# Tuning a minibinder for a nicotinate-nucleotide adenylyltransferase

The target is the probable nicotinate-nucleotide adenylyltransferase from Bombilactobacillus.

Target sequence: MQSEVHQTIQTKPQLQTAQTDHHQRIGIMGGTFNPPHIGHLMVADQVMSQLGLNKIIFIPDANPPHVDHKTSIDVNDRVEMVRRAIIDHIHFELGLMEVHRGGVSYTYNTLKELTTAHPENKYYLIIGGDMVDYLPKWYKVDEIVKMVQLVGVCRKGYEKSSRYPIMWVNMPKTDVSSTWIRQTLQHGGSVRYFVPDLVLSYIEEKGLYQHAAQGNN

Starting binder: MEGLTPDELAQLAFDLFEATFEGNMGADGFNQQVVALAQSDDEEDREFAREILRDDLALYLRSQ

Every structure and binding effect described here is a computed prediction, not a measurement.

## The binder's loop and flanking helices

Problem 1. Tell me if N24R helps or compromises binding.

Solution. Predicted binding is compromised, so the starting binder remains the reference, the best design so far. In the binder's loop, N24 only grazes target G128, G129 and D130. Arginine may be too long here, but the variant cannot be placed reliably, so contacts cannot confirm this.

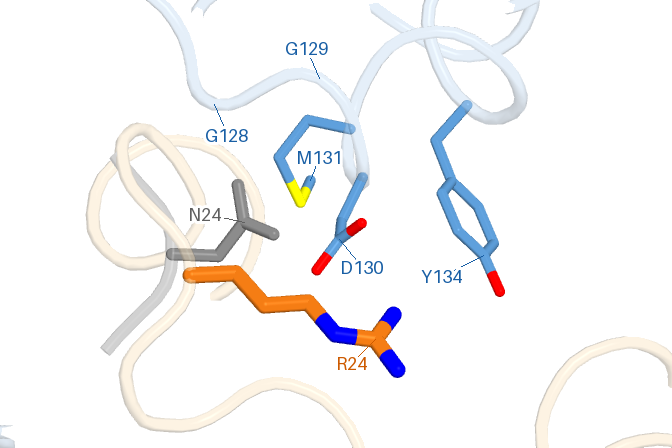
N24R near target G128, G129 and D130, with the old side chain gray, the new one orange and target residues blue. Here and below, any dashes link polar atoms that lie close in one sampled model; the text counts only contacts that most of the models share.

Problem 2. How would you describe the impact of F14E/Q32D on binding?

Solution. Negative, the prediction suggests. Binder F14 lies against target P65, V67 and D68, while binder Q32 hydrogen-bonds to target D61 and the S105 backbone. The new pose is uncertain. Losing an aromatic ring or putting an acid beside D61 could each be responsible.

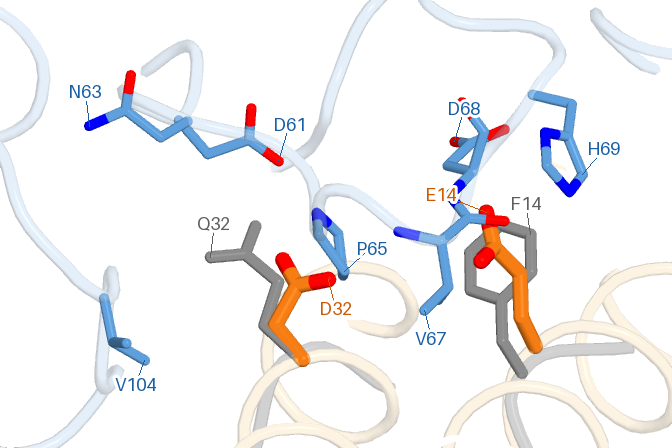
F14E/Q32D laid onto the reference pose, near target D61, P65, V67 and D68.

Problem 3. Say what D28K/F30T does to the interaction with the target.

Solution. It loosens the modelled interaction. Binder D28 hydrogen-bonds to the target's T32 backbone, and binder F30 nestles among target M131, Y134, K137 and W138. No dependable pose emerges, but lysine's side chain cannot accept a hydrogen bond, and threonine would fill less of that pocket.

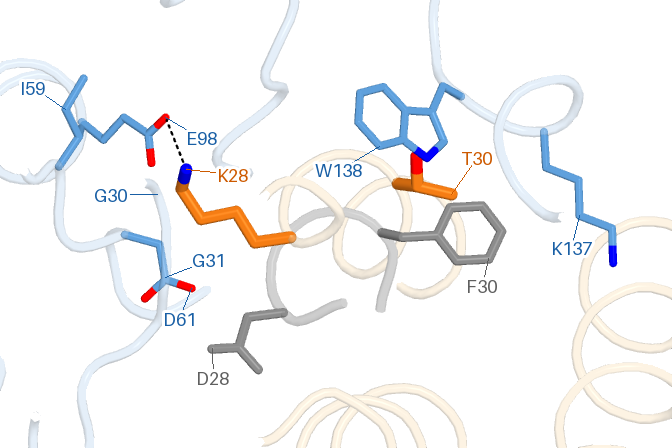
D28K/F30T with target G31, D61, K137 and W138.

Problem 4. Tell me if F17Y/V35F alters binding.

Solution. No, predicted binding is about the same, and neither change is kept. Binder F17 skims target Y134, while Y17 finds no lasting partner. Valine and phenylalanine at binder position 35 both touch target P65, so the added bulk apparently offers little.

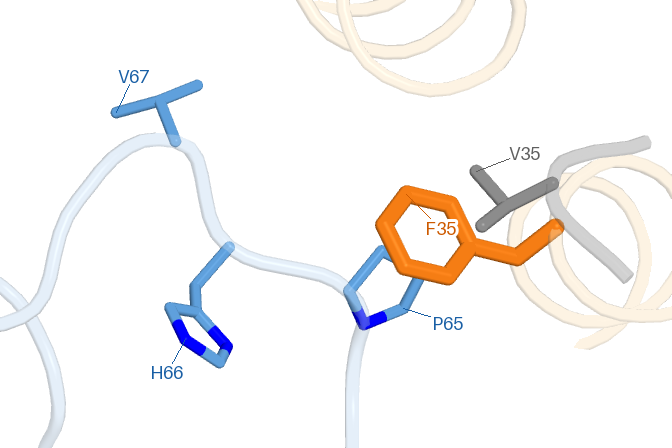
V35F beside target P65, H66 and V67.

Problem 5. How would you describe the impact of E22D on binding?

Solution. Positive, by prediction, and this variant becomes the reference. In the binder's loop, E22 hydrogen-bonds to target S177 and the W180 backbone. D22 bonds to S177 and T179 instead. Shorter by one carbon, aspartate may present the same charge at a better distance from these hydroxyl-bearing residues.

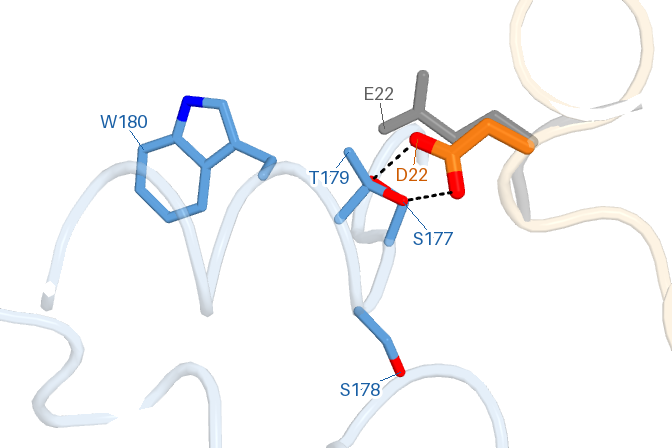
E22D beside target S177, T179 and W180.

Problem 6. Say what M25P does to the interaction.

Solution. Nothing notable; the computed interaction holds, and the reference retains M25. In the binder's loop, methionine reaches target M29, H40, V43 and I127, whereas proline meets V43, I126, I127 and G128. Both keep a backbone hydrogen bond with G128, which may explain the tolerance.

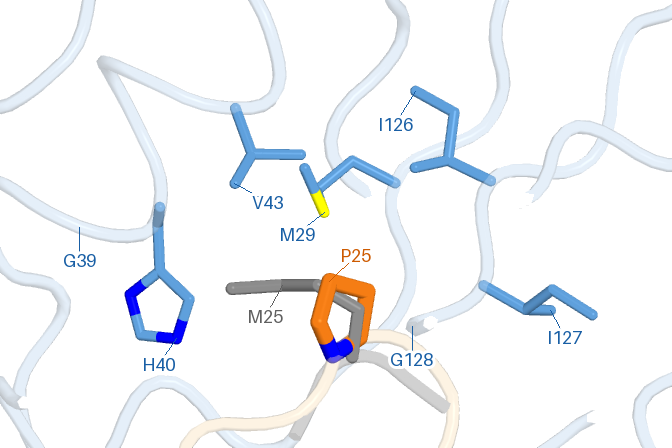
M25P among target M29, H40, V43, I127 and G128.

## The outer helices and polar contacts

Problem 7. Tell me if Q11L/D55K helps or compromises binding.

Solution. Predicted binding is severely compromised. Binder Q11, in helix 1, hydrogen-bonds to the target's V67 backbone, and binder D55, in helix 3, forms a salt bridge with target K137. The variant's placement is unreliable. Repulsion between the lysines is plausible, though this round cannot separate the changes.

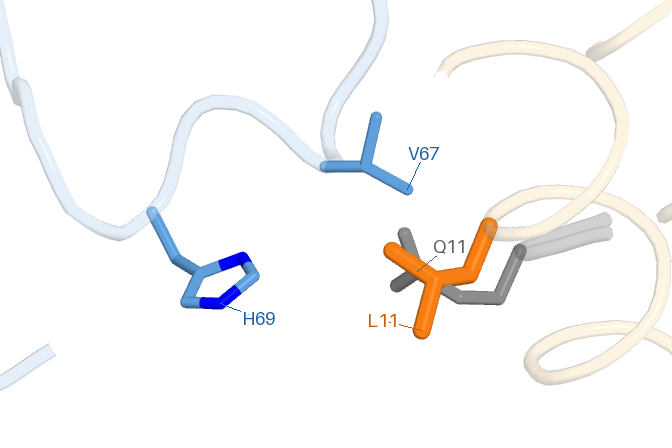
Q11L near target V67 and H69.

Problem 8. How would you describe the impact of D56V/L59H on binding?

Solution. Strongly positive in the prediction, and both changes join the reference. On binder helix 3, D56 only brushes target Y134, whereas V56 rests against it. Binder position 59 switches from Y134 to target D130. A nonpolar group beside the ring and a polar one beside the acid seem well matched, though neither is tested alone. Binder E18 also gains a salt bridge with target R182.

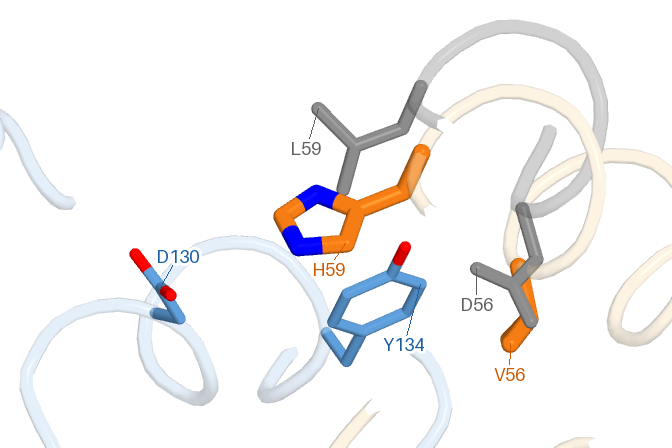
D56V/L59H beside target D130 and Y134.

Problem 9. Say what E18R/Q33I does to the interaction.

Solution. It greatly loosens the predicted interaction. Binder R18 puts a positive charge near target R182, where a salt bridge stood. Binder Q33 fits against target Y106, W138 and Y139 and hydrogen-bonds to the K137 and Y139 backbones; isoleucine keeps only the Y106 contact. Either loss could be costly.

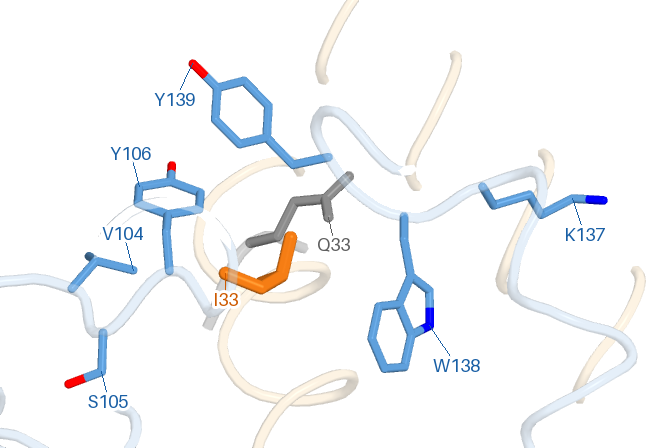
Q33I among target Y106, K137, W138 and Y139.

Problem 10. Tell me if D22I/F48M alters binding.

Solution. Yes, expected binding falls sharply. Binder D22 engages target S177 and T179, and binder F48 leans on target K137, but neither replacement holds a stable contact. Isoleucine cannot reproduce the acid's hydrogen bonds, and methionine lacks a flat face for the lysine's carbon chain.

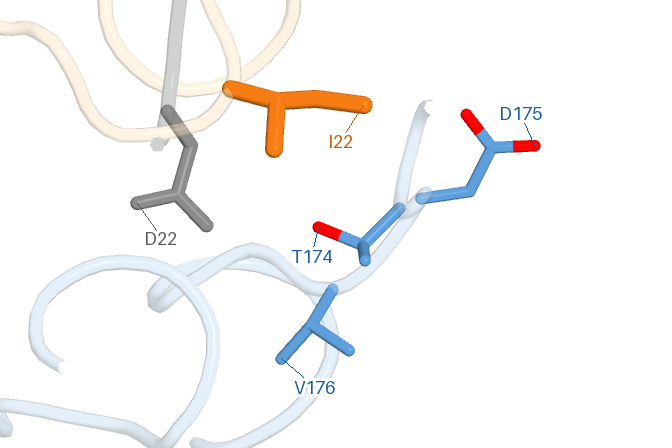
D22I, with the old binder laid onto the new pose, near target T174, D175 and V176.

Problem 11. How would you describe the impact of F48V/I52V on binding?

Solution. Strongly negative, as computed. Both original residues on binder helix 3 touch target K137. V52 still does, but V48 no longer reaches the target consistently. Smaller side chains probably support the lysine less well, although contacts also shift elsewhere.

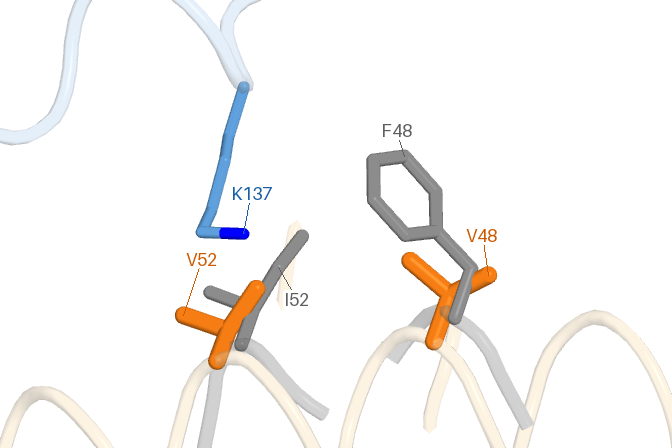
F48V/I52V beside target K137.

## Packing at the centre and rim

Problem 12. Say what N24F/V35A does to the interaction.

Solution. It loosens the modelled interaction. In the reference, binder N24 hydrogen-bonds to the target's G128 backbone; F24 instead meets target V153, C154 and K173. Binder position 35 loses target V67. The pose moves and binder D22 loses its hydrogen bonds to target T179, so the new packing may come at the expense of existing anchors.

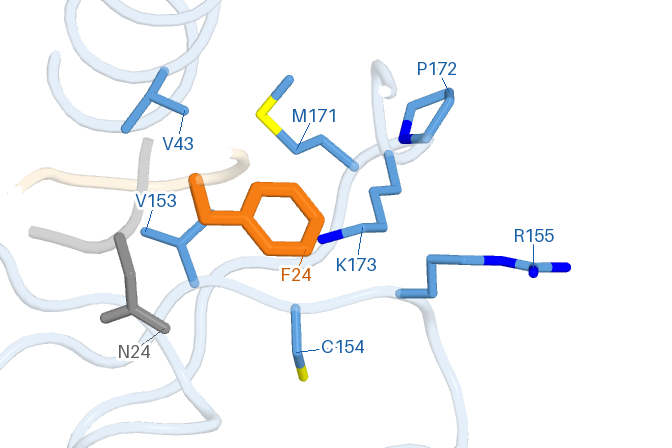
N24F, with the old binder laid onto the new pose, near target V153, C154 and K173.

Problem 13. Tell me if Q11R compromises binding.

Solution. No, predicted binding is about level, and the reference stands. Binder Q11 now hydrogen-bonds to the target's D68 backbone, whereas arginine merely skims V67 and D68. That bond appears dispensable, or is offset by a new backbone bond between binder G26 and target G30.

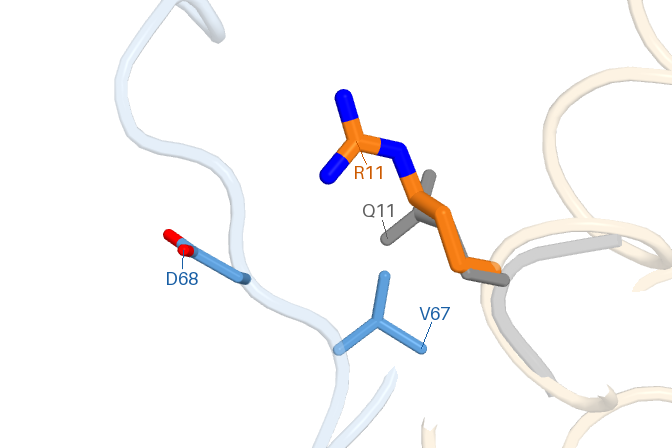
Q11R beside target V67 and D68.

Problem 14. How would you describe the impact of A27L on binding?

Solution. Negative, according to the prediction. On binder helix 2, leucine presses against target M131, which alanine hardly reaches. However, binder N24 loses packing with target G128, and binder M25 with target H40 and I127. The extra bulk may push the neighbouring loop out of place.

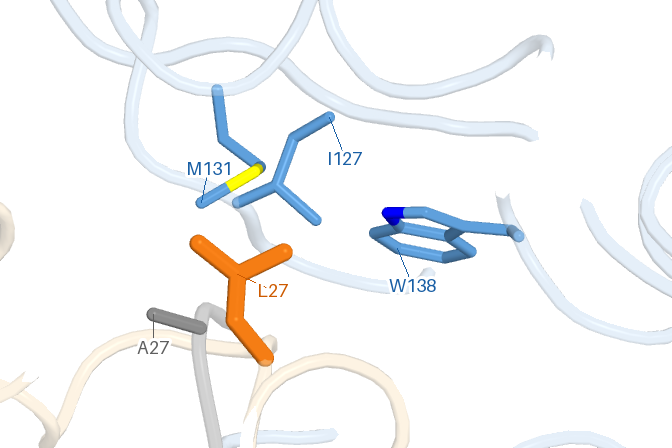
A27L near target I127, M131 and W138.

Problem 15. Say what Q11Y/F48W does to the interaction.

Solution. The computed interaction becomes much looser. Binder Y11 touches target D68 without glutamine's hydrogen bond, and binder W48 still meets target K137. Elsewhere, binder D22 loses its bond to the target's T179 backbone. These modest differences do not readily explain so large a drop.

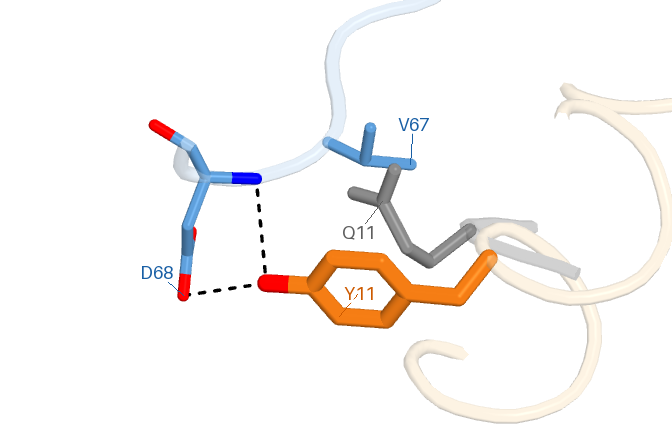
Q11Y beside target V67 and D68.

Problem 16. Tell me if V56M helps or compromises binding.

Solution. Predicted binding is compromised. Both binder side chains contact target Y134, but with methionine, binder F14 loses target P64 and V67, and binder D22 its bond to the target's T179 backbone. Compact valine may seat the whole binder better.

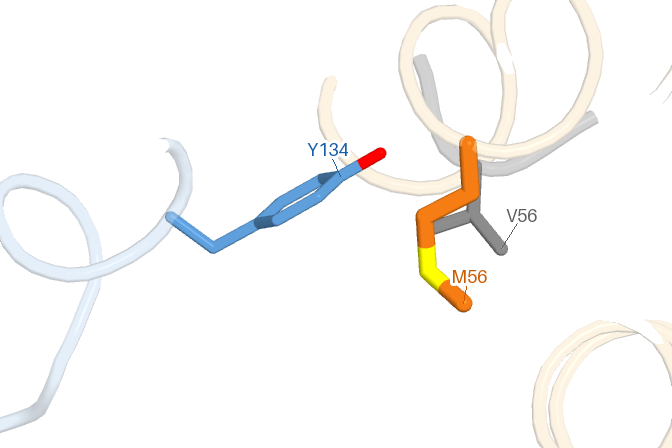
V56M beside target Y134.

Problem 17. How would you describe the impact of N24V/M25P on binding?

Solution. Positive, as modelled, and both changes enter the reference. Binder V24 stays against target G128 without asparagine's hydrogen bond. Binder P25 lies along target I126, I127 and G128, preserving the backbone bond. Because M25P alone is neutral on an earlier reference, the gain probably comes from valine or the pairing, perhaps through a stiffer loop.

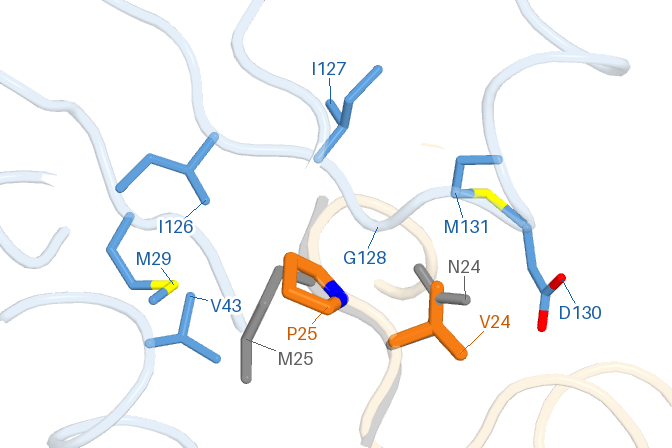
N24V/M25P beside target I126, I127 and G128.

Problem 18. Say what F30L/Q32R does to the interaction.

Solution. It loosens the predicted interaction, so neither change is kept. Binder L30 retains target M131, Y134 and W138 but loses K137. Binder R32 trades a hydrogen bond with target D61 for a salt bridge. The smaller leucine may cost more than that bridge returns, or arginine itself may fit poorly.

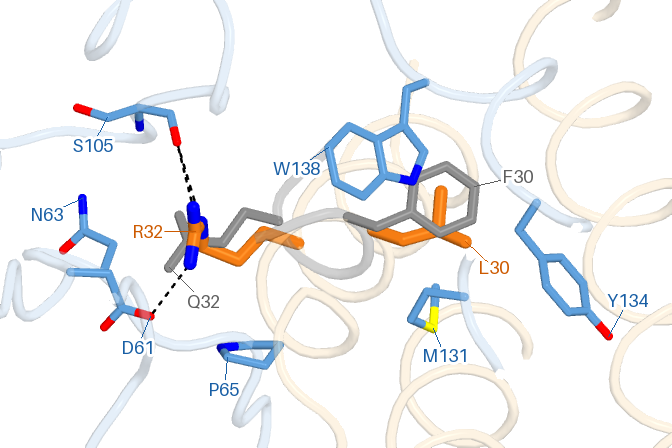
F30L/Q32R with target D61, S105, M131, Y134 and W138.

## The whole interface

The best design carries E22D/N24V/M25P/D56V/L59H and is predicted to bind far better than the start.

Final binder: MEGLTPDELAQLAFDLFEATFDGVPGADGFNQQVVALAQSDDEEDREFAREILRDVLAHYLRSQ

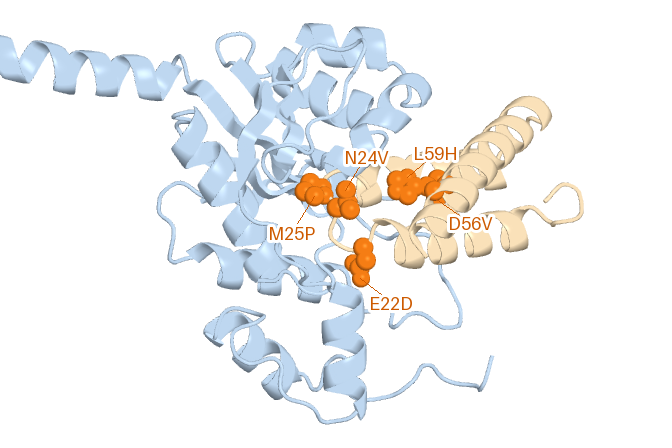
The final complex, with the target pale blue, the binder pale orange and side chains that differ from the start as orange spheres.

In the binder's loop, the predictions favor a short acid at 22 for target S177 and T179, and valine with proline at 24 and 25 against target G128. On helix 2, they favor a small residue at 27, an acid at 28 for target T32, an aromatic ring at 30 among target M131, Y134 and W138, and glutamines at 32 and 33 for hydrogen bonding.

On the outer helices, they favor an acid at 18 opposite target R182, binder F48, I52 and D55 around target K137, and compact V56 with polar H59 beside target Y134 and D130. Many of these preferences rest on paired changes; those at 22, 27 and 56 have support from single ones.

The predictions argue against reversing the charges that face target K137 and R182, replacing the phenylalanines at binder positions 14, 30 and 48, or placing long side chains at 24, 27 and 56.